Our target was RecR, a recombination protein involved in DNA repair, from Orientia tsutsugamushi.

Here is its sequence: MHKDSNIIDELIFSFAQLPGLGNRSARRIVLYLMQDKEVRIKNLNNQLTSVLNNIMECDYCGNLDIVSICNICKHSERDSSTIAVVESVADLWALERSKVFKGWYHVLGKTLSAVSGNDAVNSLKLPKLLNRIREYKVQEIILATNSTIDGQMTAFFVIDYLKDENLKISKLASGIPLGGELDYLDEGTLLAAFKARQSHDLL

The site lay around a target helix bearing Ile149, Met153, Phe156, Phe157 and Asp160, together with nearby loops.

We began with this 79-residue minibinder: GERERRLRGAEQQQRNPAELRRRMAEFFAKGIREYLEAGTGEEDLRRYLRQVREDKEFFDFAMSFLSEEHRRQIEELLQ

Predicted structure:
């Protein structure tokens, strides 16, 4: 407010709005980019533009990819009898990096707290999930929402939505700390959680 | 007939927006009650409740499924 904005300050502000960055880190990043603008800024700008023009949400699972049916959903070696339900693409990518899960995914994109009072069924894309379960004769749904209250309540809502389907519904094992997010867990912890997953009936 | 109306009504109620909203409120209240009774995760619960409270009308409806004692505990948490 005390002085006019300039394009450098605006860029620093934009970076400072990103998750995990503050003003100091954003300033350091922008300075680094400006020190070799023809390489550093130009390359970053080209990559951002490419993502902007090509990124889309997978029609089947909600993953982010550059095609309408993502590499996971179209991969013939994936186990089509099992779907892991996750809150976010970040969780999906974490599970994929660990290489512990070979089935399909469903990305909710939101939790119940973010959709309260509105159309939760459509906002969580549950009709797409149900159609996929029926079309491909899916046998198991694994609830892999985060170990937060919101994640647990969202999982119960999904269970209730699917209650009339002939499915095995299980939840990742309780070895994940309360308040933990899947994206921050290592491969060994994720593998143990999948191997020890519990049937809905035991929960 | 009346029998057909009853069956149609039950099917529509299962997919009725008002029925879905009630079920959501009941799930919220059930989860909150279980968390309060367990007595752990108070900060996680407080953060969650602040998010849900942004829809005040829904929040008040969900709270109506809780006991007076639990509602008082929630009021303390949100101070």

All structures and binding outcomes here were computed from models, not measured. Each candidate was built on the best design so far, the reference, and compared with it.

## Candidate 1

First came R23Y+Y35I+D44F, in binder helices 2 and 3. The starting design could not be placed reliably on the target, so the old contacts were unknown. Predicted binding stayed equally poor, with no dependable pose to interpret.

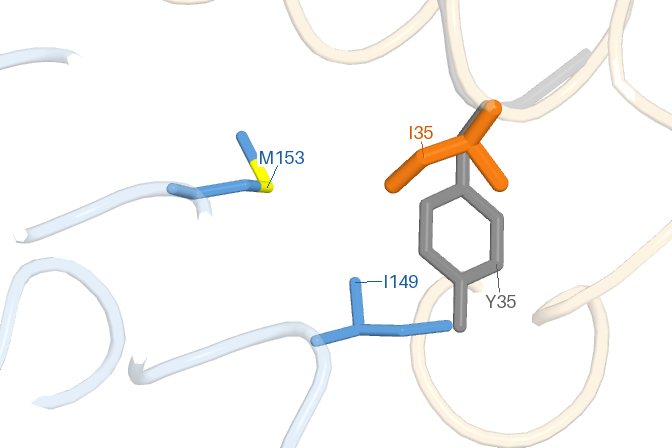
Y35I near target Ile149 and Met153, with the old binder overlaid on the new pose, the old side chain gray, the new orange and the target residues blue. Throughout, dashed lines are the polar contacts of just the one model drawn; the discussion ignores those that don't recur across predictions.

## Candidate 2

R21K+F27A+I32F changed three helix 2 residues, again with no known partners. Predicted binding was unchanged, and the placement remained uncertain.

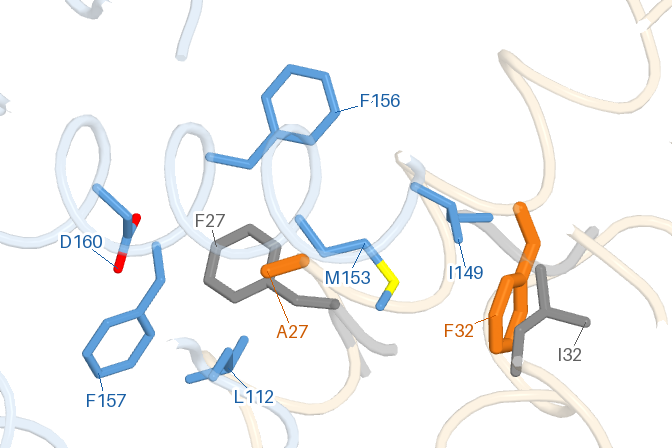
F27A+I32F, with target residues including Ile149, Met153, Phe156 and Phe157.

## Candidate 3

R8S+Q13S+T40E altered two loop residues and Gln13 in helix 1, none with established contacts. It came out slightly ahead in the prediction and became the reference. With the pose still unsettled, contacts could not explain why.

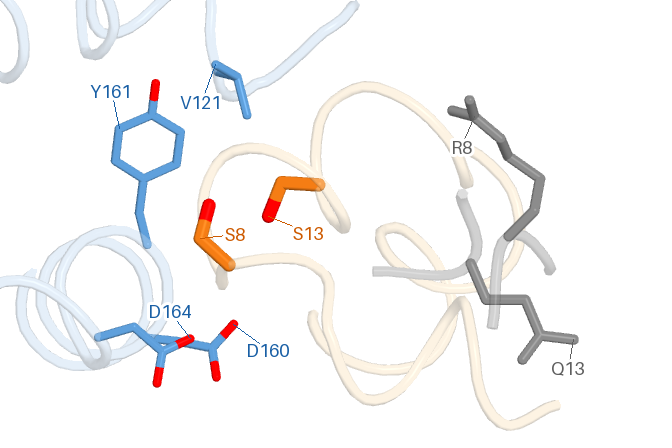
R8S+Q13S near target Val121, Asp160, Tyr161 and Asp164, with the old binder overlaid on the new pose.

## Candidate 4

Y48S+E54K+I74V shrank two side chains and reversed a charge, in helices 3 and 5, where contacts were unknown. Predicted affinity was lower. No reliable pose emerged, and no single replacement could be blamed.

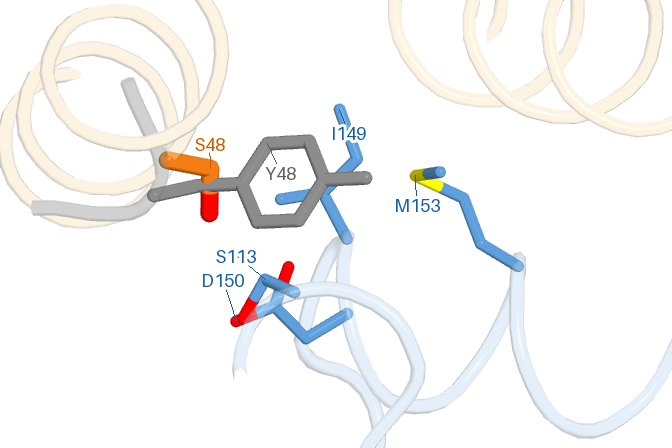
Y48S beside target Ser113, Ile149, Asp150 and Met153.

## Candidate 5

Y48S alone traded a helix 3 aromatic ring, its partners unknown, for a small polar side chain. Predicted binding was essentially unchanged, and the pose stayed unresolved.

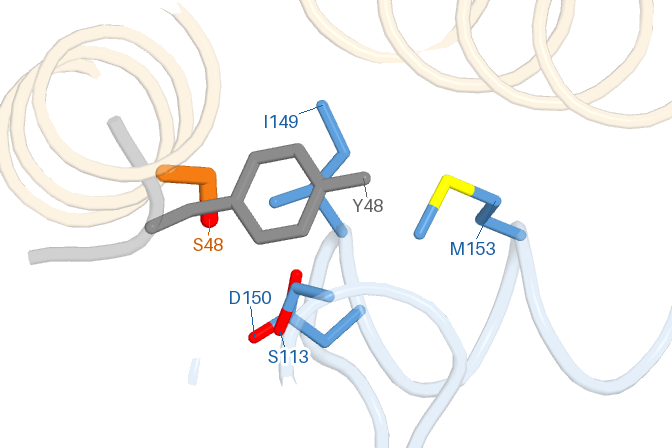
Y48S with target Ser113, Ile149, Asp150 and Met153.

## Candidate 6

A10V+M24F+F27M swapped hydrophobic side chains in helices 1 and 2, still without defined contacts. The result was a predicted loss, with no trustworthy structure to explain it.

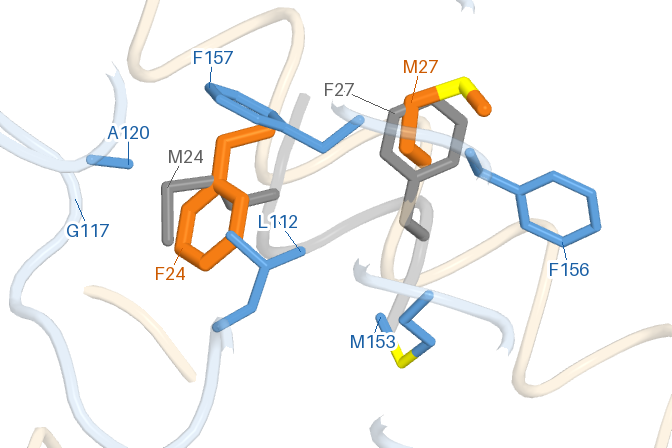
M24F+F27M, with target residues including Leu112, Met153, Phe156 and Phe157.

## Candidate 7

L20R put a charge in place of a helix 2 leucine whose contacts were unknown. The prediction hardly moved, and the binder's position remained in doubt.

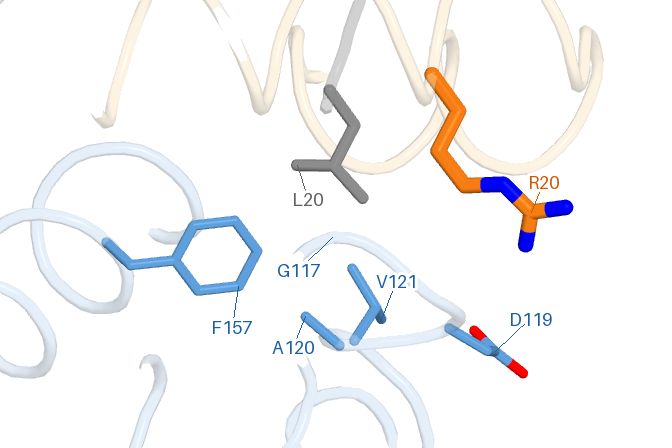
L20R, with target residues including Asp119, Val121 and Phe157.

## Candidate 8

E26K+Y48S paired a charge reversal in helix 2 with the serine in helix 3. Neither old residue had established partners. Predicted affinity was far higher, and both replacements were carried forward.

The binder now had a reliable pose, with its Ser48 against target Ile149, while its Lys26 made no consistent target contact. Since Y48S alone had made little difference, E26K mattered, by itself or together with the serine. Contacts did not explain how, though an effect on overall charge or helix stability was possible.

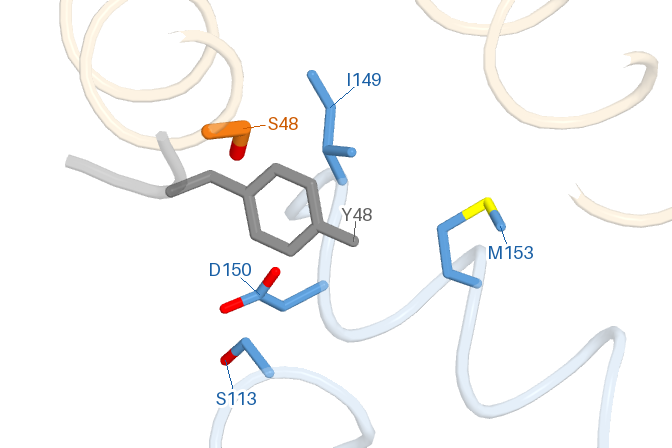
Y48S near target Ser113, Ile149, Asp150 and Met153.

## Candidate 9

L7Y replaced a loop leucine that only grazed target Asp164. Predicted binding was about the same, so the reference stood. The tyrosine also just brushed Asp164, suggesting a peripheral position.

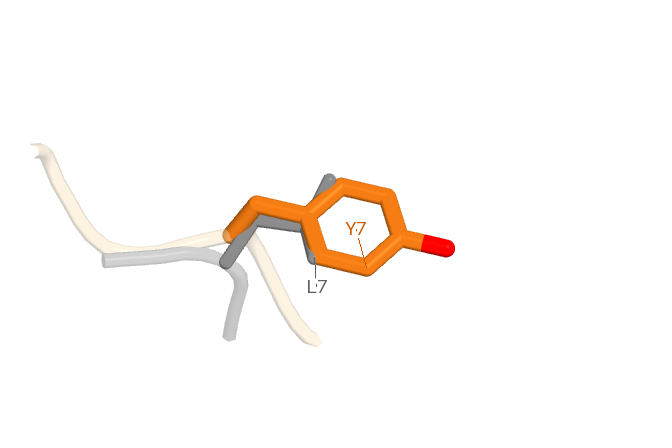
L7Y, with no target residue near enough to draw.

## Candidate 10

Next was A10I+E34I+D44N. Binder Ala10, in helix 1, lay against target Tyr161, and their backbones shared a hydrogen bond. Glu34, in helix 2, skimmed target Gln152 and Leu178. Asp44, in helix 3, touched target Thr148 and Gly179 and hydrogen-bonded to the Ile149 backbone.

Predicted binding was probably reduced. The pose shifted: Ile10 met target Phe157, Asp160 and Tyr161, and Ile34 met Gln152 and Phe156, but Asn44 scarcely reached Leu178 and Gly179. Both hydrogen bonds disappeared, and binder Leu20 and Met24 lost packing. The added hydrophobic contact may not have repaid those losses.

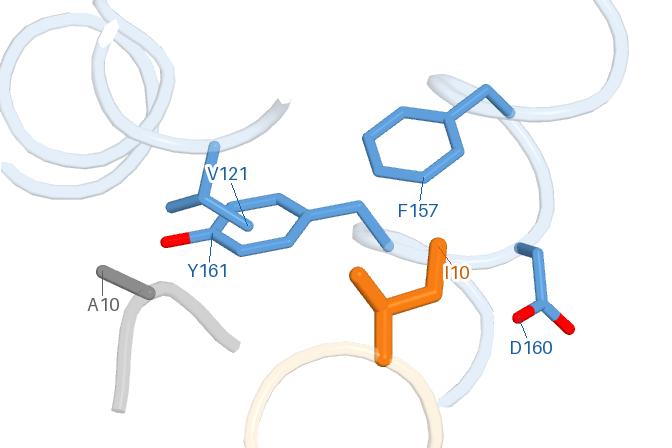
A10I near target Val121, Phe157, Asp160 and Tyr161, with the old binder overlaid on the new pose.

## Candidate 11

S48I placed a branched hydrophobic side chain where serine rested on target Ile149. This candidate came out far behind in the prediction.

Ile48 reached target Ser113 and Asp150 as well as Ile149, and the binder's N-terminal region gained contacts. However, binder Met24 lost target Met153 and Phe156, and Leu20 lost Asp160. Extra bulk beside polar target residues plausibly disturbed the seating of helix 2.

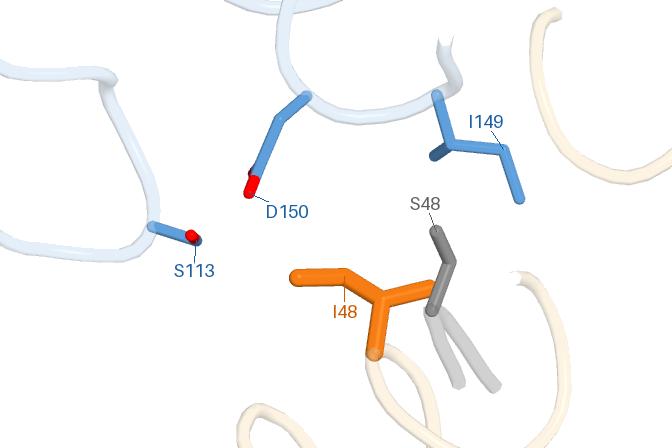
S48I beside target Ser113, Ile149 and Asp150.

## Candidate 12

G31L added a side chain in helix 2, where glycine had no lasting contact with the target. It brought a large predicted gain and became the reference.

Leu31 nestled against target Ile149, Gln152 and Met153. It likely filled a gap over a mostly hydrophobic surface, and replacing flexible glycine may also have steadied the helix.

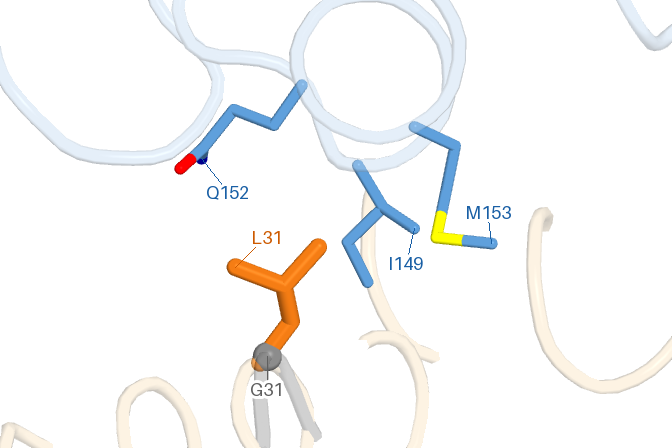
G31L with target Ile149, Gln152 and Met153.

## Candidate 13

I32Y changed the next residue along helix 2, which also lacked a consistent target partner. Predicted affinity was slightly lower.

Tyr32 touched target Ile149, but helix 1 lost hydrogen bonds to target Asp160, Tyr161 and Asp164 while gaining one to Lys163. Binder Arg6 also approached the like-charged target Arg134. These changes may have outweighed the new packing.

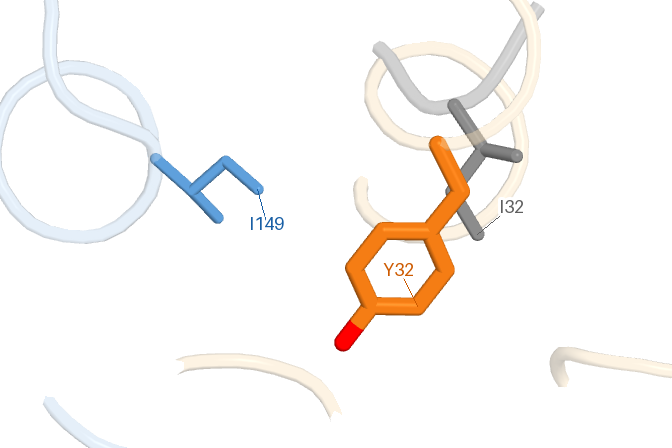
I32Y beside target Ile149.

## Candidate 14

G9Y replaced a helix 1 glycine whose backbone hydrogen-bonded to target Asp164. The candidate finished about level in the prediction and was not kept.

Tyr9 found no steady partner, and binder Ala10 and Ser13 lost their bonds to target Tyr161 and Asp160. New contacts may have compensated, including a hydrogen bond from binder Glu40 to the target's Leu178 backbone.

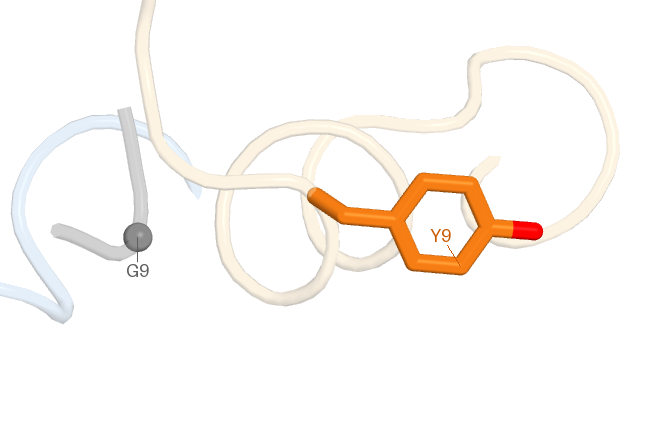
G9Y, with the old binder overlaid on the new pose and no target residue near enough to draw.

## Candidate 15

S8R+M24Y+S48Y enlarged three side chains. Ser8, in a loop, had grazed target Arg134, Asp164 and Glu165. Met24, in helix 2, had rested on target Met153, Phe156 and Phe157, and Ser48 on Ile149. Predicted binding was reduced.

Arg8 hydrogen-bonded to the target's Asp164 backbone, while binder Gly9 and Ala10 lost their bonds. Tyr24 kept both phenylalanines but lost target Met153, which Tyr48 now touched along with Ile149 and Asp150. Crowding at position 48 would fit the S48I result, although the three effects could not be separated.

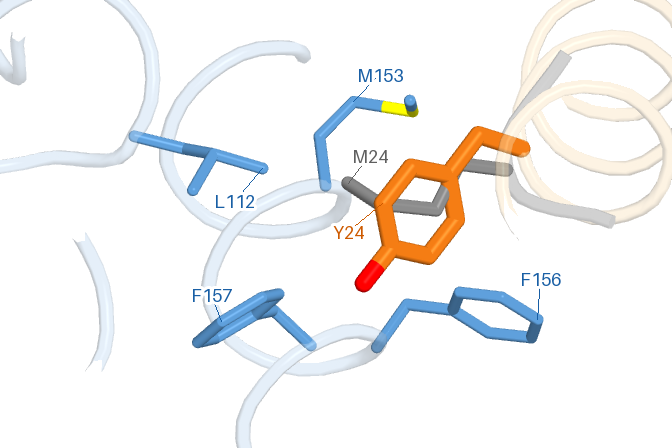
M24Y among target Leu112, Met153, Phe156 and Phe157.

## What the predictions favored

The best design was candidate 12, carrying R8S+Q13S+E26K+G31L+T40E+Y48S, with predicted affinity far higher than at the start.

Here is its sequence: GERERRLSGAEQSQRNPAELRRRMAKFFAKLIREYLEAGEGEEDLRRSLRQVREDKEFFDFAMSFLSEEHRRQIEELLQ

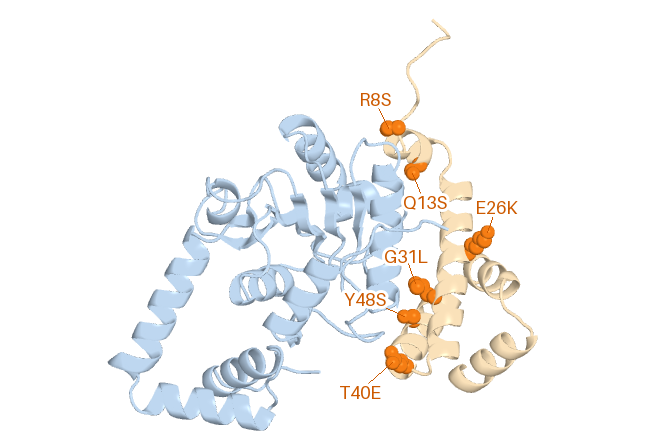
The whole final complex, with the target pale blue, the binder pale orange and side chains differing from the start as orange spheres.

Binder helix 2 carried the modelled interface. Its Leu20, Met24, Phe27, Phe28 and Leu31 covered the target's hydrophobic strip of Ile149, Met153, Phe156 and Phe157. Around them, binder Arg23 formed a salt bridge with target Asp160, while binder Tyr35 and Asp44 hydrogen-bonded to the target backbone around Ile149. Helix 1 added hydrogen bonds that seemed more exchangeable.

The predictions favored this hydrophobic face with its polar anchors intact, leucine at binder position 31, and a small serine at 48 accompanied by lysine at 26. They argued against bulk at 48, and against new contacts won at the expense of helix 2 packing.